The target is the UPF0125 protein Lisr_0932 from Gammaproteobacteria, possibly a single domain of it: MVNVEVVYAAADQKITQIKLCLPDNSTVADALDHSNIYIKQPETKDLALGVFGKQVSLEYVLSSGDRIEIYRPLALDPMERRRKRAGKFA

The starting design is a helical minibinder of 94 residues: QLTKEELYEQIDILLATEFIMLLILLKKDPEDMKEYLGDLLGRIFDKFSGYDKKQIKKDMRIIFKNRYKRAPKEDRKSFNRLKKYFNEILKMFQ

The predicted pose of the binder on its target:
Amino acid sequence: MVNVEVVYAAADQKITQIKLCLPDNSTVADALDHSNIYIKQPETKDLALGVFGKQVSLEYVLSSGDRIEIYRPLALDPMERRRKRAGKFA
Amino acid sequence: QLTKEELYEQIDILLATEFIMLLILLKKDPEDMKEYLGDLLGRIFDKFSGYDKKQIKKDMRIIFKNRYKRAPKEDRKSFNRLKKYFNEILKMFQ
């Protein structure tokens, strides 16, 4: 068995953290399925995934202690981010 | 109110979900990365405004150090650059 977790931080910094115990050789896909994260946080569907800051595929085989990170989609265009910050402080 | 351990874990998760974006921005435009990081850290301090700011800063430094230790070999140079900017920006909060 491997002990892992799935984490997501929404734009308002609300945290979803789901701890799982899965069979040996379970993958990222298995963890996402068992977590029900797509039901709990539908916006997470098809988002980029990583383990400790390294982007991984659904086929990545988990080790105990792995934290699967779901990354918010962020605009890479500086002007779009500045518009969002201005709206926040306006 | 969160315990010290719970506070650390929440800050850890907030920073953890941002490291890949910070690395992307660092490679693309370091000045934009600094602005993004400053905004991110400021929002974390606002979220936990009822807690000791010195403790939050200490936790953030530990979290970043642990991320550097776990960084893939191909990203370690970029993480080291990010660590320098992170420490510089963090000093500005007080």

The site spans target strands bearing Val7, Ala9, Gln13, Ile15, Gln17, Arg67 and Glu69, loops bearing Phe52, Tyr71, Arg72 and Leu74, and a helix bearing Arg81, Arg82 and Arg85. All structures and binding effects here are a model's predictions, not measurements.

Each mutant is made from, and compared with, the reference: the best design so far. Changed residues always belong to the binder, and the residues they contact belong to the target. Both chains start with an Arg67.

Q: Ile13, in the binder's first helix, packs against target Val7, Ile15 and Gln17, and Leu14 against Gln13 and Ile15. What is the impact of I13L with L14M on binding strength?

A: Predicted strength decreases sharply, and the model cannot place the binder with confidence. Both changes preserve hydrophobicity, so this strand surface may be sensitive to side-chain shape.

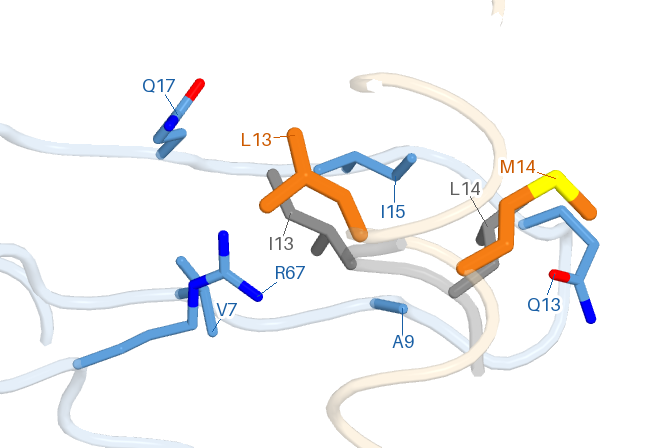
I13L and L14M near target Val7, Gln13, Ile15 and Gln17, with old side chains gray, new ones orange and target residues blue. Here and below, any dashes link polar atoms that lie close in one sampled model; the text follows the consensus of the predictions, so the two can differ.

Q: Ile13 rests on the strands, Ala16 grazes target Arg67, Glu69 and Tyr71, and Leu25 packs against Arg81. Do I13V, A16Y and L25Q make a better or a worse binder?

A: A much worse one, by prediction. Val13 misses Gln17, Gln25 leaves Arg81, and Tyr16 meets target Phe52 and Arg67. The binder's Arg67 also loses its salt bridge to Glu69, perhaps displaced by the new ring.

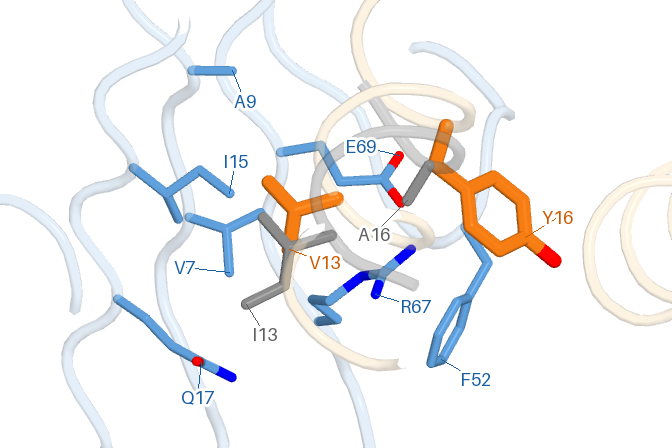
I13V and A16Y beside target Val7, Ile15, Phe52, Arg67 and Glu69.

Q: Asp12 forms a salt bridge with target Arg67. The binder's own Arg67, in its third helix, pairs with Glu69, packs against Phe52 and hydrogen-bonds to its backbone. Do D12V and R67V raise, lower or preserve binding?

A: They lower predicted binding greatly. Val12 hardly reaches target Arg67, and Val67 has no lasting partner. Short, uncharged side chains cannot replace either salt bridge, which plausibly explains the drop.

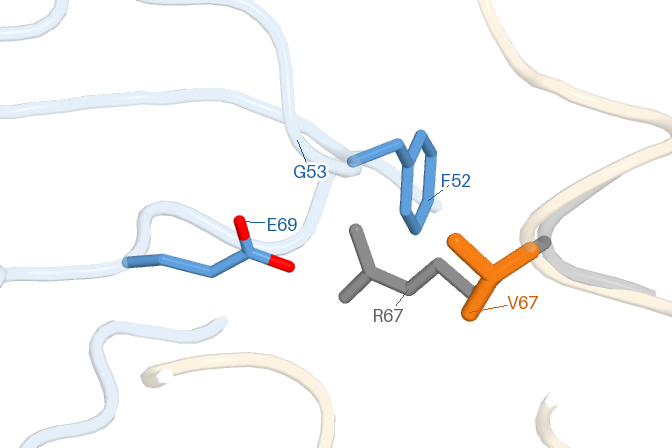
R67V near target Phe52, Gly53 and Glu69.

Q: Asp12 pairs with target Arg67, Leu14 lies against Gln13 and Ile15, and Arg70 against Phe52. Should D12W, L14W and R70T go into affinity maturation?

A: No; they seem to undermine binding severely, and no reliable complex is predicted. Two tryptophans may be too bulky for the first helix to seat, though the lost charges could matter too.

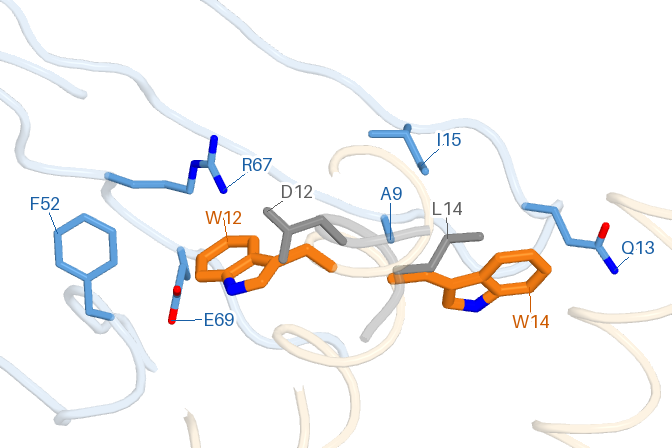
D12W and L14W near target Gln13, Ile15, Phe52 and Arg67.

Q: Ile13 covers target Val7, Ile15 and Gln17, while Leu14 covers Gln13 and Ile15. Would I13V with L14F be worth keeping?

A: No, predicted binding declines. Phe14 keeps leucine's partners, and the binder's Lys47 now meets Ile15, but Val13 again falls short of Gln17. That thinner packing may be the cost, although the changes are not separated.

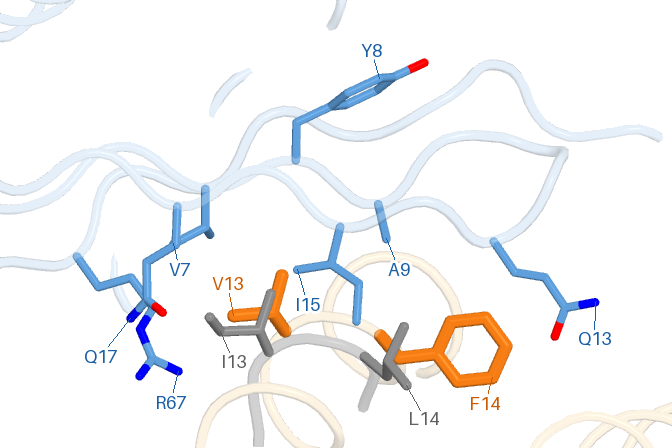
I13V and L14F against target Val7, Gln13, Ile15 and Gln17.

Q: In the second helix, Glu35 forms salt bridges with target Arg82 and Arg85, and Arg43 sits near the similarly charged Arg72 and Lys88. Glu74, in the fourth helix, makes no steady contact. What follows from E35A, R43H and E74D?

A: Greatly reduced binding is predicted. Ala35 only brushes Arg85, His43 only brushes Gln13, and Asp74 stays out of contact. Any relief of repulsion at position 43 apparently fails to offset what is lost.

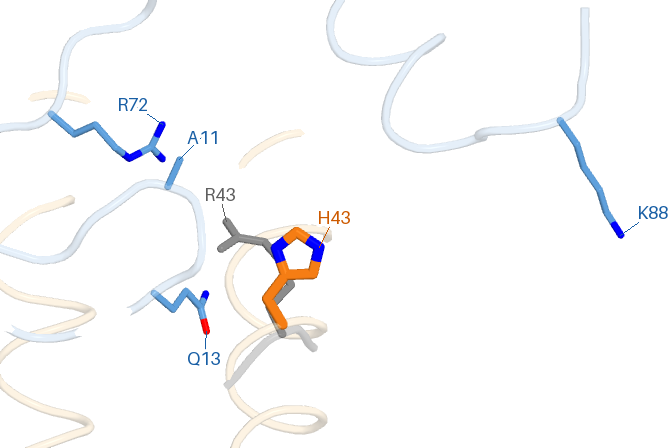
R43H near target Ala11, Gln13, Arg72 and Lys88.

Q: Midway along the first helix, Thr17 packs against target Ala9 and Leu20 is not yet present: Ile20 holds that place against Tyr71. How do T17F and I20Q affect binding strength?

A: Predicted strength decreases. Phe17 spreads across target residues 7 to 9 and 69 to 71, while Gln20 lets go of Tyr71. More contact need not mean a better fit: the ring may crowd the strands, or the lost hydrophobic packing may dominate.

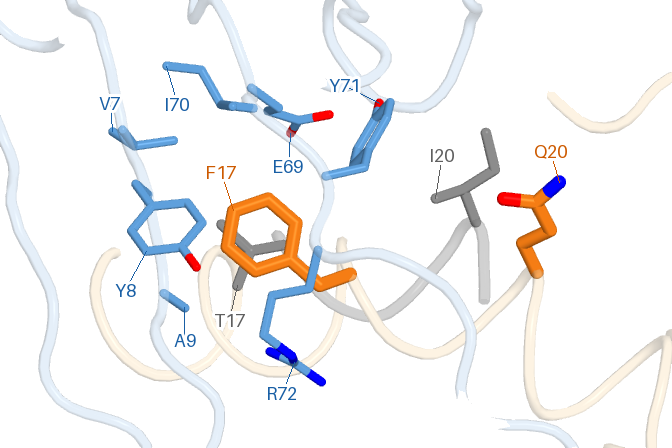
T17F and I20Q near target Val7, Tyr8, Ala9, Glu69 and Tyr71.

Q: Thr17 touches target Ala9, and both Leu25 and Tyr36 lean on Arg81. Is the binder better or worse with T17W, L25Y and Y36K?

A: It is predicted to be far worse, with no dependable placement. Tryptophan may not fit beside Ala9, and lysine would bring positive charge toward the target's arginines.

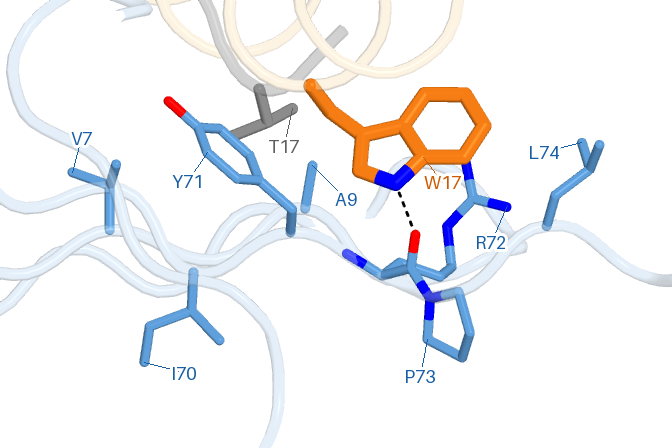
T17W near target Ala9, Ile70, Tyr71 and Arg72.

Q: Glu9 hydrogen-bonds to target Gln17 and pairs with Lys19, but lies near the negative Glu5. Met21 packs against Leu74 and Leu76. Do E9N and M21A raise, lower or preserve binding?

A: They raise predicted binding, and this mutant becomes the reference. Asn9 hydrogen-bonds to target Gln17 and Arg67, Ala21 retains Leu74, and the binder's Asp39 gains a salt bridge to Arg85. A neutral amide may help by avoiding repulsion from Glu5, or the smaller alanine may let the helix settle.

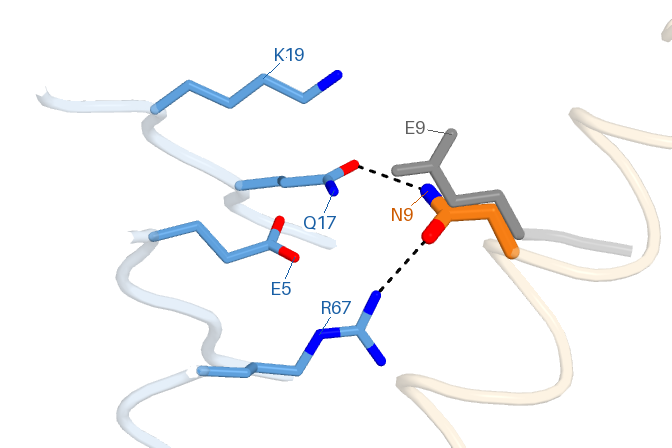
E9N among target Glu5, Gln17, Lys19 and Arg67.

Q: Asp39 packs and pairs with target Arg85, while Arg43 lies near Arg72. Do D39Q and R43Y belong in affinity maturation?

A: No; the model suggests they badly weaken binding. Gln39 merely grazes Phe89, and Tyr43 packs against Gln13, which the binder's Lys47 no longer holds. Losing an acid opposite the arginine-rich helix and disturbing Lys47 could both contribute.

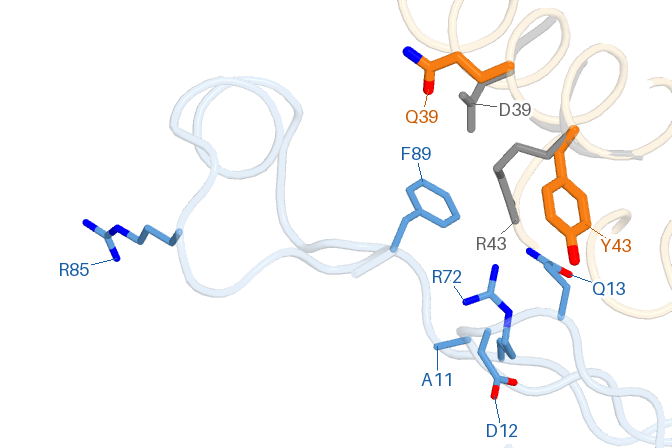
R43Y and D39Q near target Gln13, Arg72, Arg85 and Phe89.

Q: Thr17 packs against target Tyr8 and Ala9, Glu35 pairs with Arg82, and Leu40 skims Gln13. Are T17E, E35Y and L40F worth adopting?

A: No, binding is expected to decline. Glu17 gains a salt bridge and a backbone hydrogen bond with Arg72, but Tyr35 forfeits the Arg82 pairing and Phe40 still only skims Gln13. The new bridge may not repay both the lost one and the partial burial of a charge.

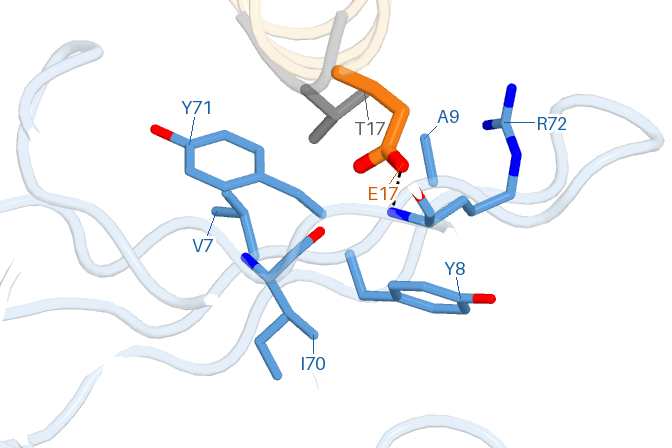
T17E near target Ala9, Tyr71 and Arg72.

Q: Gln10 rests on target Ile15, Thr17 on Tyr8 and Ala9, and Ile20 on Tyr71. What is the binding consequence of Q10N, T17S and I20L?

A: Enhanced binding is predicted, and all three changes enter the reference. Asn10 keeps Ile15, and Leu20 adds Gln55 to Tyr71. Ser17 hydrogen-bonds to the Ala9 backbone, while its own backbone bonds to that of Arg72. Serine's small size may let the helix approach closely, though credit is shared.

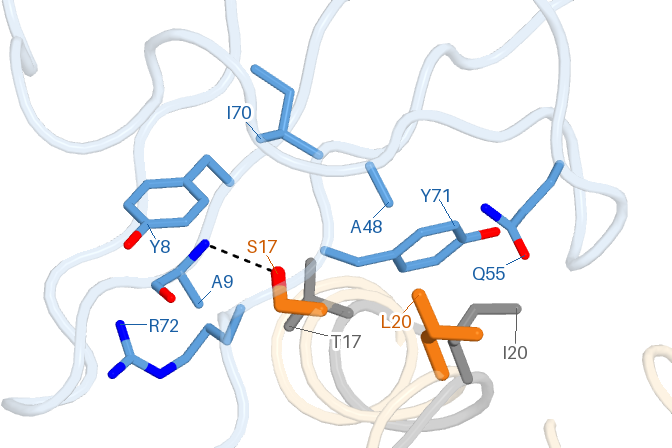
T17S and I20L near target Ala9, Gln55, Tyr71 and Arg72.

Q: Leu25 now packs against target Leu74, and Arg43 lightly touches Ala11 and Gln13. What do L25V and R43L do to binding strength?

A: Computed strength falls steeply. Val25 keeps Leu74 and Leu43 packs against Arg85, so the contacts offer no clear explanation.

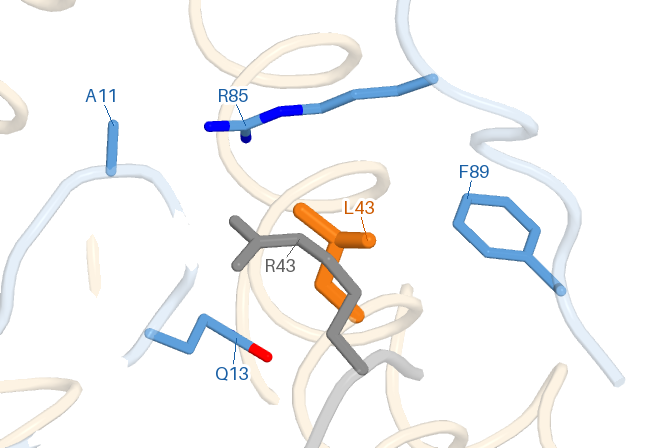
R43L near target Ala11, Gln13, Arg85 and Phe89.

Q: The binder's Arg67 forms a salt bridge with target Glu69. Does R67M alone give a better or a worse binder?

A: A far worse one in the model, which finds no convincing bound arrangement. Methionine is long but cannot pair with a carboxylate, so Glu69 may be left without a polar partner in this design.

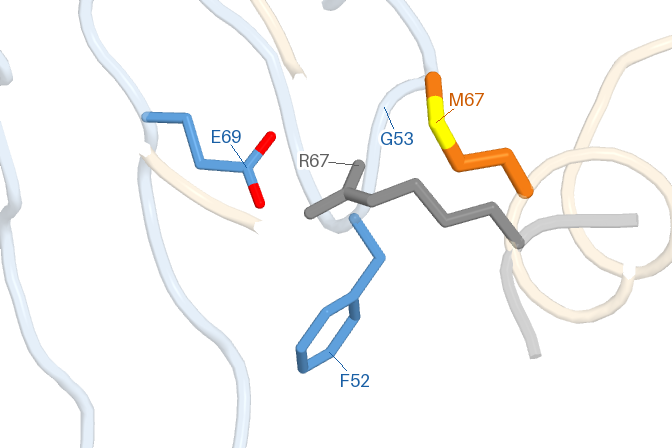
R67M near target Phe52, Gly53 and Glu69.

Q: Glu35 pairs with target Arg82 and Arg85. Does E35D raise, lower or preserve binding?

A: It roughly preserves predicted binding, and the reference keeps Glu35. The shorter Asp35 scarcely reaches either arginine, suggesting that nearby negative charge may suffice without direct salt bridges.

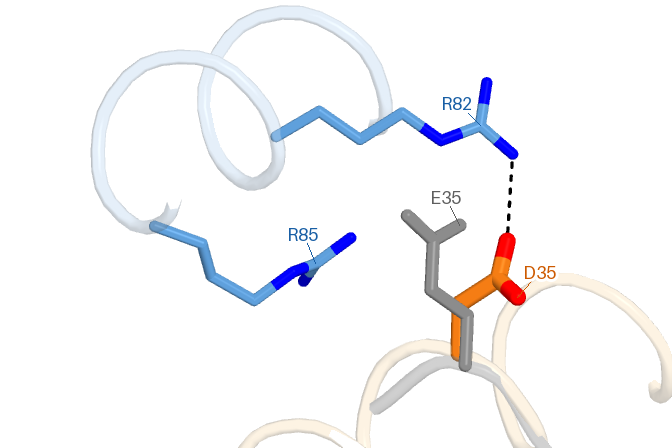
E35D opposite target Arg82 and Arg85.

Q: Phe19, in the first helix, makes only glancing contact with target Tyr71. Should F19Q go into affinity maturation?

A: Yes; it boosts predicted binding and joins the reference. Gln19 hydrogen-bonds to the backbone of Gly53, although the binder's Glu35 loses its bridge to Arg85. This lone change probably succeeds by replacing an underused ring with an amide suited to a polar loop.

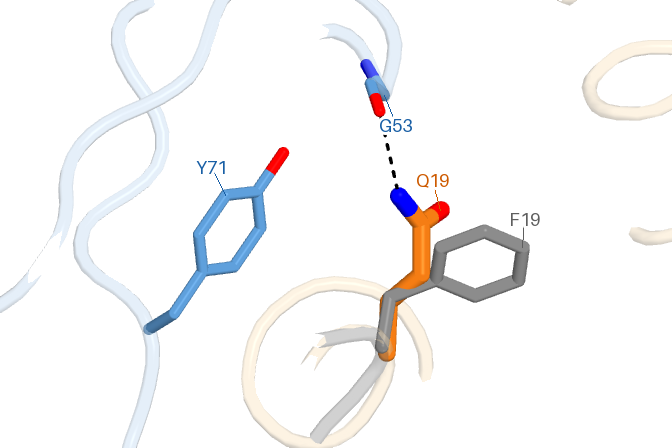
F19Q near target Gly53 and Tyr71.

Q: Ile13 packs against target Val7, Ile15, Gln17 and Arg67, while Asp29, in a binder loop, has no steady partner. Would I13R with D29S be worth keeping?

A: No, predicted binding drops heavily. Arg13 pairs with Glu5 and still touches Val7 and Ile15, but approaches target Arg67, and the binder's Asn9 loses its hydrogen bonds. A long cation probably suits this hydrophobic patch poorly.

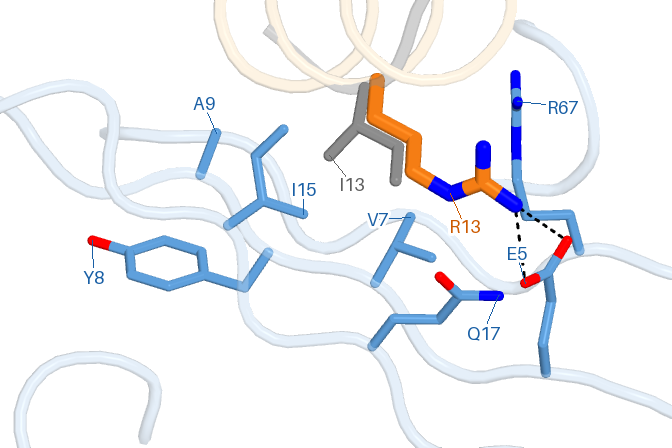
I13R among target Glu5, Val7, Ile15 and Arg67.

Q: Asp12 pairs with target Arg67, Glu18 with Arg72, and the binder's Arg67 with Glu69. What follows from D12K, E18D and R67W?

A: Much reduced binding is predicted. Asp18 keeps its bridge, but Trp67 finds no steady contact and Lys12 faces target Arg67. Turning attraction into repulsion there is a likely contributor.

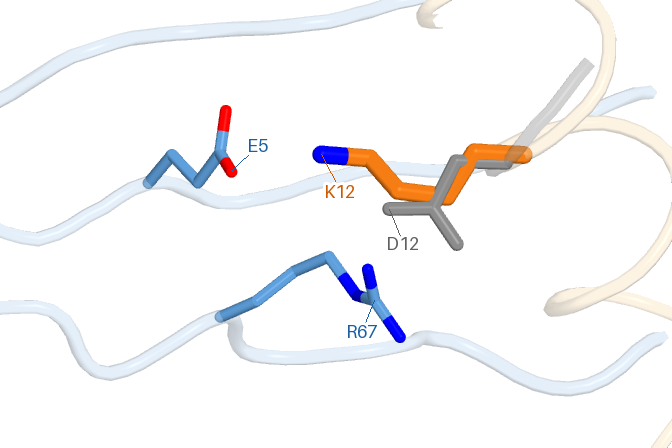
D12K near target Glu5 and Arg67.

Q: Leu14 packs against target Gln13 and Ile15, and the binder's Arg67 pairs with Glu69. What is the impact of L14I with R67Y on binding strength?

A: Predicted strength increases, making this mutant the reference. Ile14 keeps only Gln13, and Tyr67 just brushes target Arg67. The binder's Gln19 switches from Gly53 to a hydrogen bond with Glu69, while Glu18 trades its Arg72 salt bridge for packing. Gln19, absent when R67M was tried, may compensate for the missing arginine, but the contacts do not fully explain the gain.

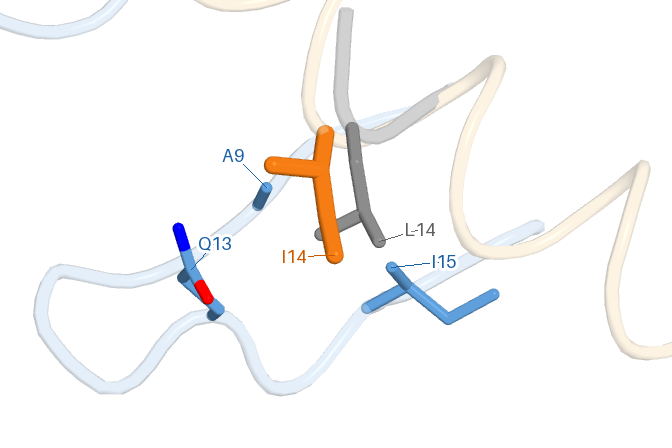
L14I near target Ala9, Gln13 and Ile15.

The best design carries E9N, Q10N, L14I, T17S, F19Q, I20L, M21A and R67Y. It is predicted to bind far better than the start, with a confidently modelled interface: QLTKEELYNNIDIILASEQLALLILLKKDPEDMKEYLGDLLGRIFDKFSGYDKKQIKKDMRIIFKNYYKRAPKEDRKSFNRLKKYFNEILKMFQ

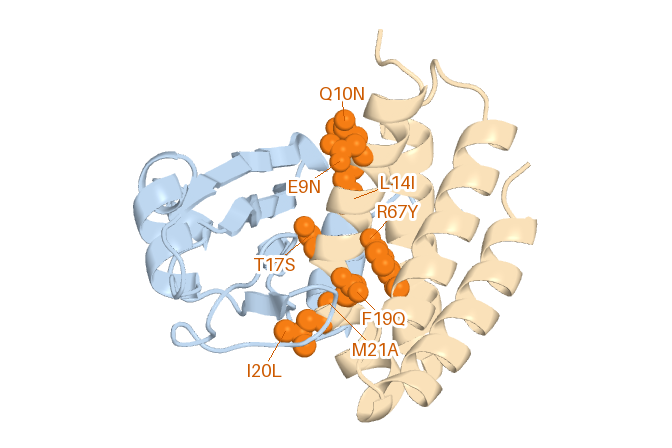
The whole final complex, with the target pale blue, the binder pale orange and side chains that differ from the start shown as orange spheres.

The predictions favor a first helix fitted closely to the target's strands and loops. They favor isoleucine at binder position 13 against target Val7, Ile15 and Gln17, isoleucine at 14 against Gln13, and a small serine at 17 bonding to the Ala9 backbone. Leu20 covers target Tyr71, while Ala21, Ile24, Leu25 and Tyr36 gather around Leu74. Neutral amides suit the polar edges, with binder Asn9 at target Gln17 and binder Gln19 at Glu69.

The target's arginines appear to want acids: binder Asp12 for Arg67, Asp32 for Arg81, and Glu35 and Asp39 near Arg82 and Arg85. Binder position 67 can give up arginine, at least for tyrosine alongside Gln19 and Ile14.

The predictions disfavor large rings at binder positions 14, 16 and 17, positive charge at 12 or 13, and removing the acids at 12, 35 or 39. Every mutant replacing binder Ile13, Leu25 or Arg43 also fares worse. These warnings all rest on combined changes, so they are firmer for the combinations than for any single residue.